Side-chain changes in a minibinder against a Fulvivirga response regulator

The binder covers a surface of the Fulvivirga response regulator formed by a helix with acidic and hydrophobic side chains, the neighbouring loops and the start of another helix. All structures and binding effects are computational predictions, not experimental measurements.

Target sequence: MASKILVYDDDSDILEICKYILESRGYEVFTRQTCGQVLDDLKEVRPDAVIMDNWIPTIGGVRATQLIKQDEEFFKTPVLLFTASKNAQALAIEGGADDYMEKPFSLKAMEEAVKRLLSASN

Starting binder sequence: MKKEKEYTKEELRAQLEFLMQLKYEIEYMEAKISREEREDLIKRVERIMVRLEKQLERKEREAEEEQQ

Predicted structure:
């Protein structure tokens, strides 16, 4: 049974690239362009991990991550924060994200980070 | 509904470097991707790069004006 990855990014080209790459690695991938409905998305998808872009409307990736981690049902869902900002660690700590990746990063590093997230949640 | 983000020059450069690396990795990615699919992904990366390059050019121009 394939792990479910939910990816948030406001750029549809980024979402299609991520979807294709992750599906080629055997994941089932769901994408969203906004995060204001993040808890509803989690109820619908029930993902095994979330990839969250820091700069995503309407509330931002940090706040969306906080909502996940404060929710009684979904607080254990691993969240990987992507950012181009060099303060990535501080943003991840503020949101409660389980891990972060600063751009630029390789596809291999992304795949390994996702594997680590899924292993930790076991 | 989309809002243009106000990235710093450093953030724009980091994203462009990431996209250049991603384009290279997609071009040489081994596996079950057709030539047409590979070209589509590369075009998507290039579209993003063009948009960010324009933002970086604007930021560089603004910095020059501030030093005058």
């Amino acid at each position: 049974m394939a792990s479910k990855i939910l990816v948030y990014d406001d750029d549809s080209d980024i979402l299609e690239i991520c979807k294709y790459i992750l599906e080629s690695r055997g994941y089932e991938v769901f994408t969203r362009q906004t995060c204001g409905q993040v808890l509803d998305d989690l109820k619908e998808v029930r993902p095994d991990a979330v990839i969250m872009d820091n700069w995503i409307p309407t509330i931002g990736g940090v706040r969306a991550t906080q909502l996940i981690k404060q929710d009684e049902e979904f607080f254990k869902t691993p969240v990987l924060l992507f950012t181009a900002s060099k303060n990535a660690q501080a943003l991840a700590i503020e949101g409660g994200a389980d891990d972060y990746m600063e751009k630029p990063f390789s596809l291999k590093a992304m795949e390994e980070a996702v594997k680590r997230l899924l292993s930790a949640s076991n | 509904m989309k809002k243009e983000k106000e990235y710093t020059k450093e953030e724009l450069r980091a994203q462009l470097e990431f996209l250049m690396q991603l384009k290279y990795e997609i071009e040489y990615m081994e596996a079950k991707i057709s030539r047409e699919e590979r070209e589509d992904l590369i075009k998507r990366v290039e579209r993003i790069m063009v948009r960010l390059e324009k933002q970086l050019e604007r930021k560089e121009r603004e910095a020059e004006e501030e030093q005058q």

The 68-residue minibinder lays its first helix along target A84, S85 and K103 to L107, and its second along target D11 to Y20. Each variant is compared with the template, the best design up to that point. Residues belong to the binder unless marked as the target's.

With E25->M in the first helix and I33->W in the connecting loop, predictions suggest the binder may well bind much less avidly. In the template, E25 rests against target S106 and L107 and hydrogen bonds to the latter's backbone, while I33 meets target Y20. Methionine is a poor substitute for that acceptor, and tryptophan adds bulk. The variant cannot be placed reliably, so either swap could be responsible.

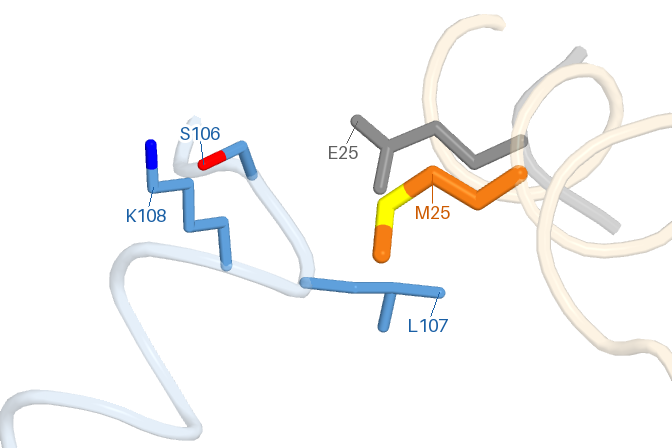
E25->M near target S106, L107 and K108, with the variant laid onto the template's pose (old side chain gray, new orange, target residues blue). Throughout, dashed lines are the polar contacts of just the one model drawn; some don't hold up in repeat predictions, and the text doesn't count them.

The Q21->A variant, altered in the first helix, is predicted to associate less readily than the template. Q21 only grazes target P104, F105 and S106, and alanine makes no lasting contact. The hydrogen bond from E37 to target Y20 also disappears. Glutamine may help fill the edge of the interface, though such light contacts explain little.

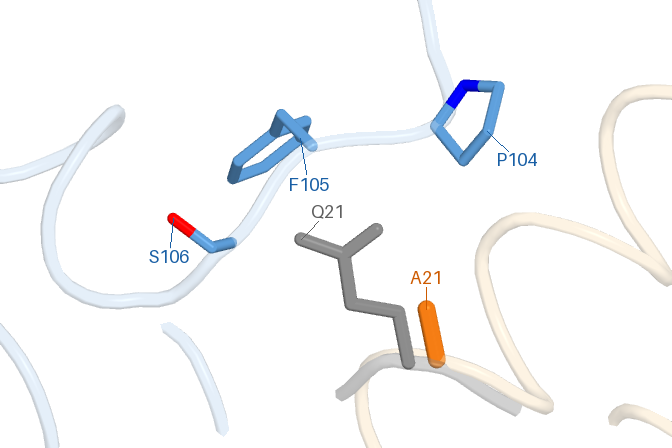
Q21->A beside target P104, F105 and S106.

After E6->F in the N-terminal loop, F18->W in the first helix and V45->A in the second, predicted binding improves. W18 keeps the contacts of F18 with target K103, P104 and F105, reaches target I14, and hydrogen bonds to the target F105 backbone. Its larger ring and indole NH plausibly suit a hydrophobic site with an available carbonyl. F6 brushes target W55, which E6 does not, and A45, like valine, only skims target I17. Nearby, L19 gains target I14 and Q15 shifts from target A84 to target K103. The swaps share the credit, and this variant becomes the template.

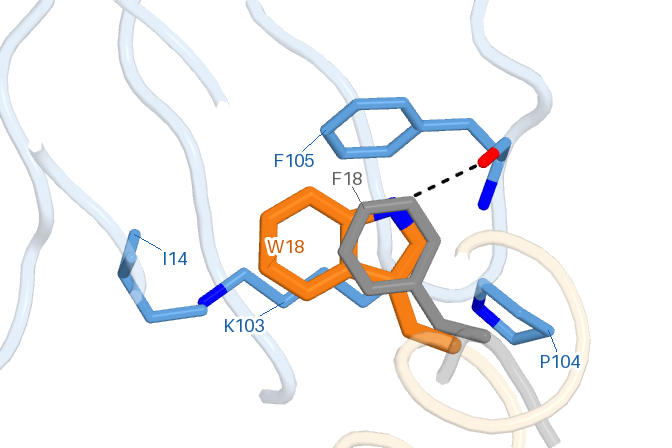
F18->W among target I14, K103, P104 and F105.

With F6->R, Q15->K and I33->E, the binder is expected to bind far less avidly. The template's Q15, in the first helix, hydrogen bonds to target K103, so a lysine there could be repelled. The loop swaps put charges where hydrophobic side chains meet target W55 and Y20. No dependable binding arrangement emerges, leaving these explanations untested.

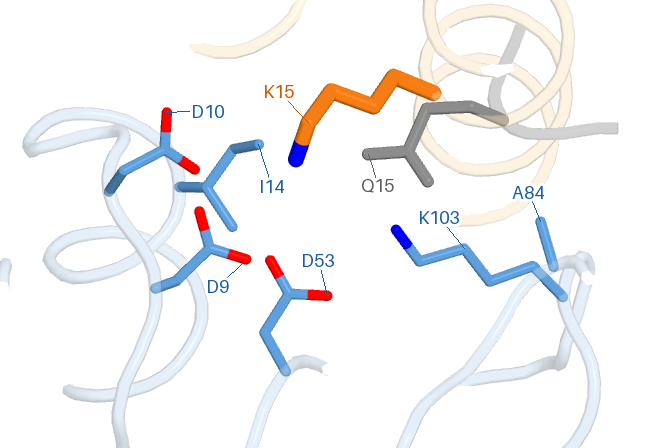
Q15->K with target D9, D10, I14, D53, A84 and K103.

The variant carrying K2->S near the N-terminus and L19->M in the first helix is predicted to associate more readily. Serine gives up a faint contact with target P57, while methionine, like leucine, lies against target I14. W18 now reaches target F82, and E10 leaves target K86. The flexible methionine may let neighbouring side chains settle better, but neither swap is tested alone. Both enter the template.

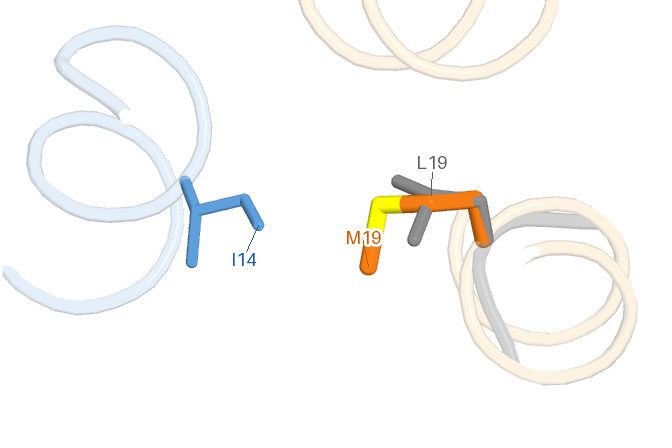
L19->M beside target I14.

Modelled binding deteriorates after K3->M, A14->R and R44->F. M3 trades a salt bridge with target D10 for contact with target W55, I56 and P57. R14, in the first helix, hydrogen bonds to the target A84 backbone but brings positive charge close to target K86. F44, in the second helix, still covers target D13, E16 and I17 but loses the salt bridge to target D13. Poorer charge matching probably outweighs the new contacts.

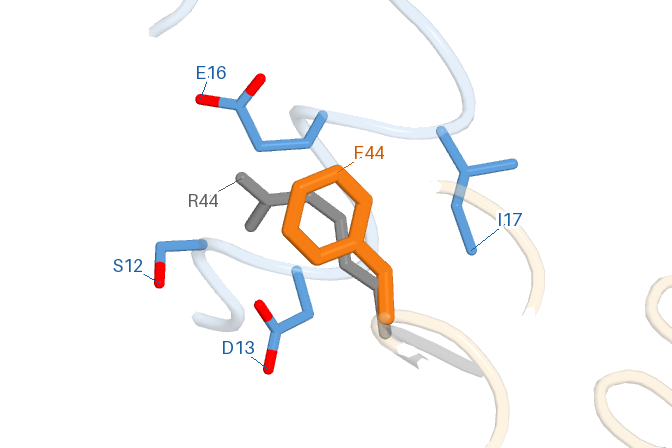
R44->F beside target S12, D13, E16 and I17.

With A14->S and E17->A, both in the first helix, the binder may well bind just as before in the model. S14 stays against target A84, A17 stays against target P104, and E11 gains a hydrogen bond to target S85. The carboxylate of E17 appears dispensable beside the nonpolar proline ring. The template is unchanged.

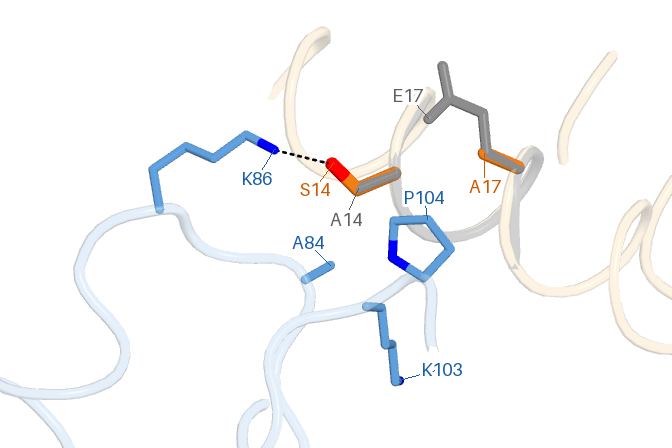
A14->S and E17->A near target A84, K86, K103 and P104.

The variant with L22->R and E25->D in the first helix is predicted to associate much less readily. R22 hydrogen bonds to the target F105 backbone but abandons leucine's hydrophobic contact with target L107. D25 keeps the charge of glutamate, yet scarcely reaches target L107 and loses the backbone hydrogen bond. Q15 also parts from target K103. This region seems to need a nonpolar side chain, the full reach of glutamate, or both.

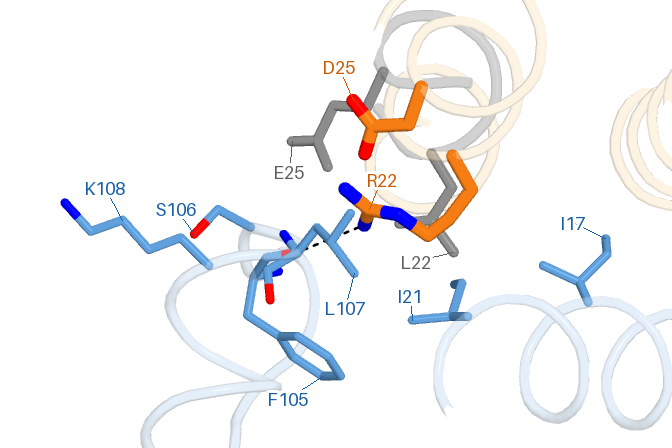
L22->R and E25->D with target I17, I21, F105, S106, L107 and K108.

After E25->I, R44->I and I48->T, predicted binding deteriorates sharply. The isoleucines cannot supply the template's hydrogen bond to target L107 or its R44 salt bridge to target D13. Threonine adds a hydroxyl where I48, in the second helix, covers target D13 and I14. The modelled complex is too uncertain to show new contacts or apportion the loss.

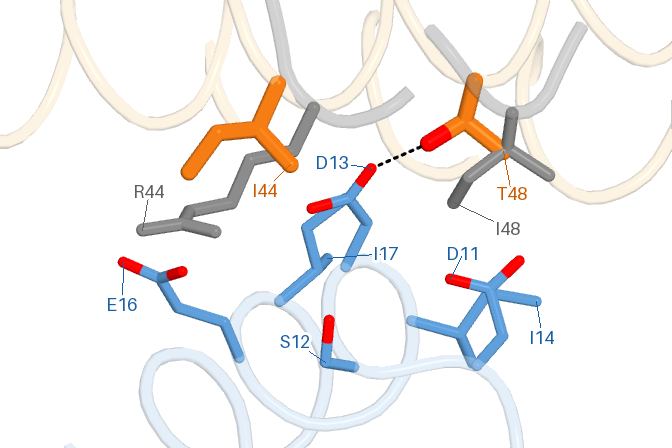
R44->I and I48->T with target D11, S12, D13, I14, E16 and I17.

With E11->H in the first helix and R47->Y in the second, the binder is expected to bind far less avidly. H11 retains target A84 but loses target S85. Y47 only brushes target D13, with which arginine forms a salt bridge. A neutral ring probably serves this acidic patch poorly, although the histidine may also contribute.

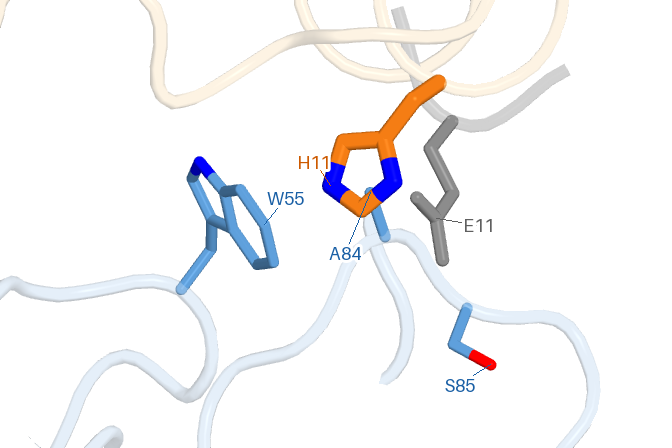
E11->H near target W55, A84 and S85.

The variant with A45->V and R47->E, both in the second helix, is predicted to associate less readily. The restored valine sits more fully against target I17, but E47 replaces attraction to target D13 with a like charge. M19 also loses target I14. Charge reversal is the likelier cause, consistent with the preceding loss of R47, though it is not isolated.

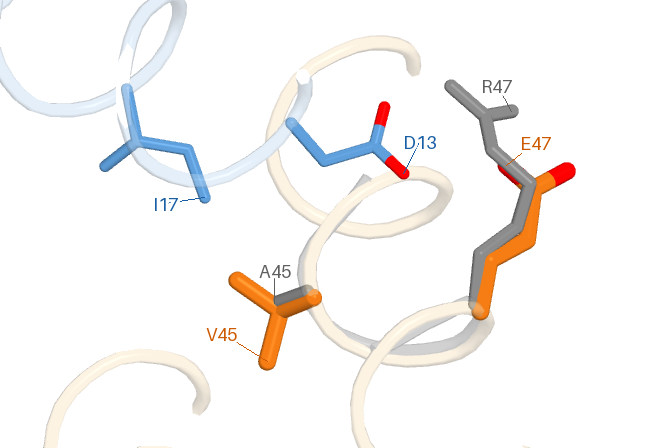
R47->E and A45->V beside target D13 and I17.

Predicted binding after A14->S alone remains comparable. Serine holds alanine's place against target A84, and E11 again gains its hydrogen bond to target S85. W18 loses target F82, so that contact appears inessential. Either small side chain seems to fit, and the template keeps alanine.

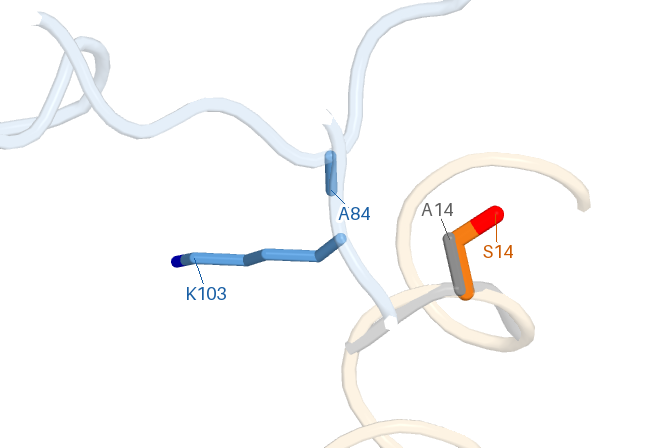
A14->S near target A84 and K103.

With I48->V in the second helix, predictions suggest the binder may well bind more avidly. Valine keeps the contacts with target D13 and I14, and R47 now lies against target D13 as well as pairing with its charge. W18 loses target F82. Removing one carbon may let the helix sit closer while remaining hydrophobic. The gain belongs to this single swap, which joins the template.

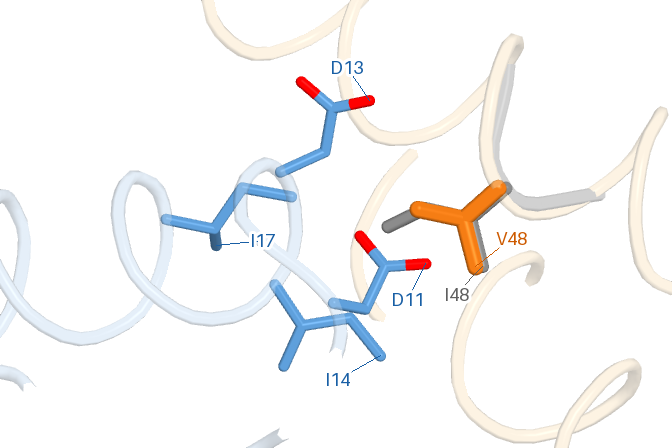
I48->V among target D11, D13, I14 and I17.

The variant with F6->Y and E17->P is predicted to associate far less readily. Y6 only grazes target W55, and P17 only grazes target P104, where the template's residues sit firmly. K3 loses its salt bridge to target D10, and E11 leaves target S85. Since alanine is tolerated at position 17, proline's disruption of the helical backbone is a plausible cause, though the tyrosine cannot be excluded.

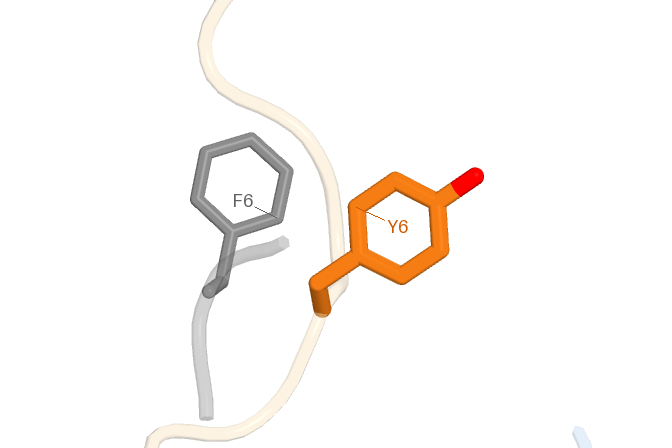
F6->Y with the template laid onto the variant's pose, and no target residue close enough to be drawn.

After E10->S and A14->S in the first helix and E37->I in the second, modelled binding remains comparable. E10 has no lasting contact in the template, whereas S10 brushes target K86 and S14 hydrogen bonds to it. I37 stays against target Y20 without glutamate's hydrogen bond, and the K3 salt bridge to target D10 is lost. These changes may be minor or may cancel, and none is kept.

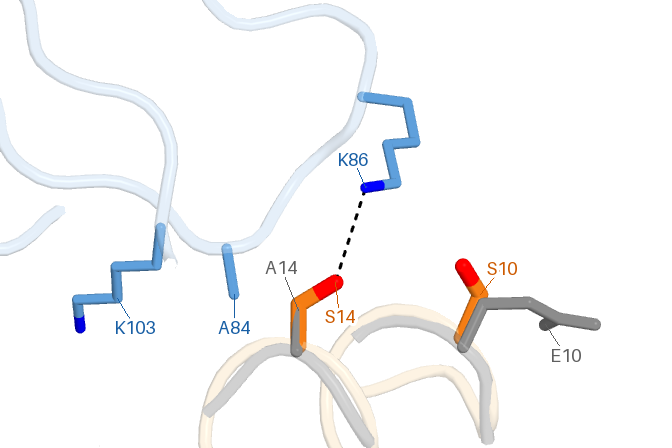
A14->S and E10->S near target A84, K86 and K103.

With V48->Y, the binder is expected to bind less avidly. Tyrosine keeps target I14 but exchanges target D13 for target D11. R47 loses its close fit against target D13, and K3 its salt bridge to target D10. The bulky ring probably holds the helix away, consistent with valine being favored over isoleucine.

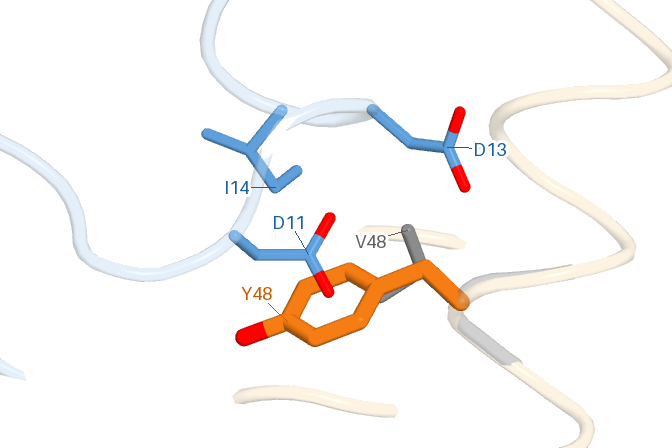
V48->Y beside target D11, D13 and I14.

The variant with E10->S and E37->I is predicted to associate as readily as the template, which stays unchanged. S10 again skims target K86, and I37 lies against target Y20. The E37 hydrogen bond thus seems replaceable by nonpolar contact, making its loss a weak explanation for the Q21->A result.

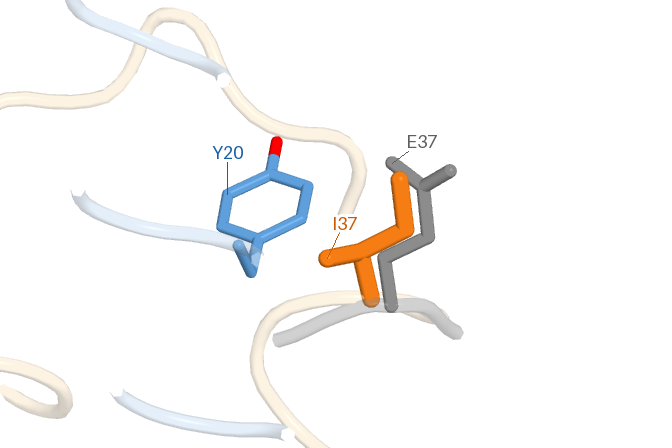
E37->I beside target Y20.

The best design overall carries K2->S, E6->F, F18->W, L19->M, V45->A and I48->V. It is predicted to bind far better than the starting design, with a confidently modelled interface.

Final binder sequence: MSKEKFYTKEELRAQLEWMMQLKYEIEYMEAKISREEREDLIKRAERVMVRLEKQLERKEREAEEEQQ

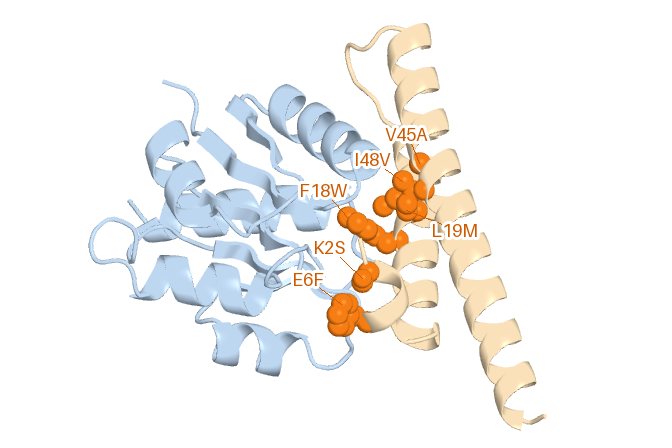
The final complex, with the target pale blue, the binder pale orange and side chains that differ from the start as orange spheres.

For this target, the predictions favor a hydrophobic core bordered by specific polar contacts. W18 spans target I14 and K103 to F105, M19 and a compact V48 meet target I14, and L22 covers target L107. F6 and Y7 lie against target W55, and I33 and L41 against target Y20. Around them, the favored design uses arginines at 44, 47 and 51 against target D13 and D11, E11 at target S85, Q15 at target K103, and E25 at the target L107 backbone. Position 21 favors glutamine over alanine, position 14 accepts alanine or serine, and positions 10, 17 and 37 allow some variation.

The predictions disfavor replacing E25, removing positive charge near target D13, placing it beside target K86 or K103, charging the hydrophobic contacts, putting proline in the first helix, and enlarging position 48. Only the preferences for Q21 and V48 and the tolerance of S14 rest on single swaps; the rest is inferred from combined swaps and modelled contacts.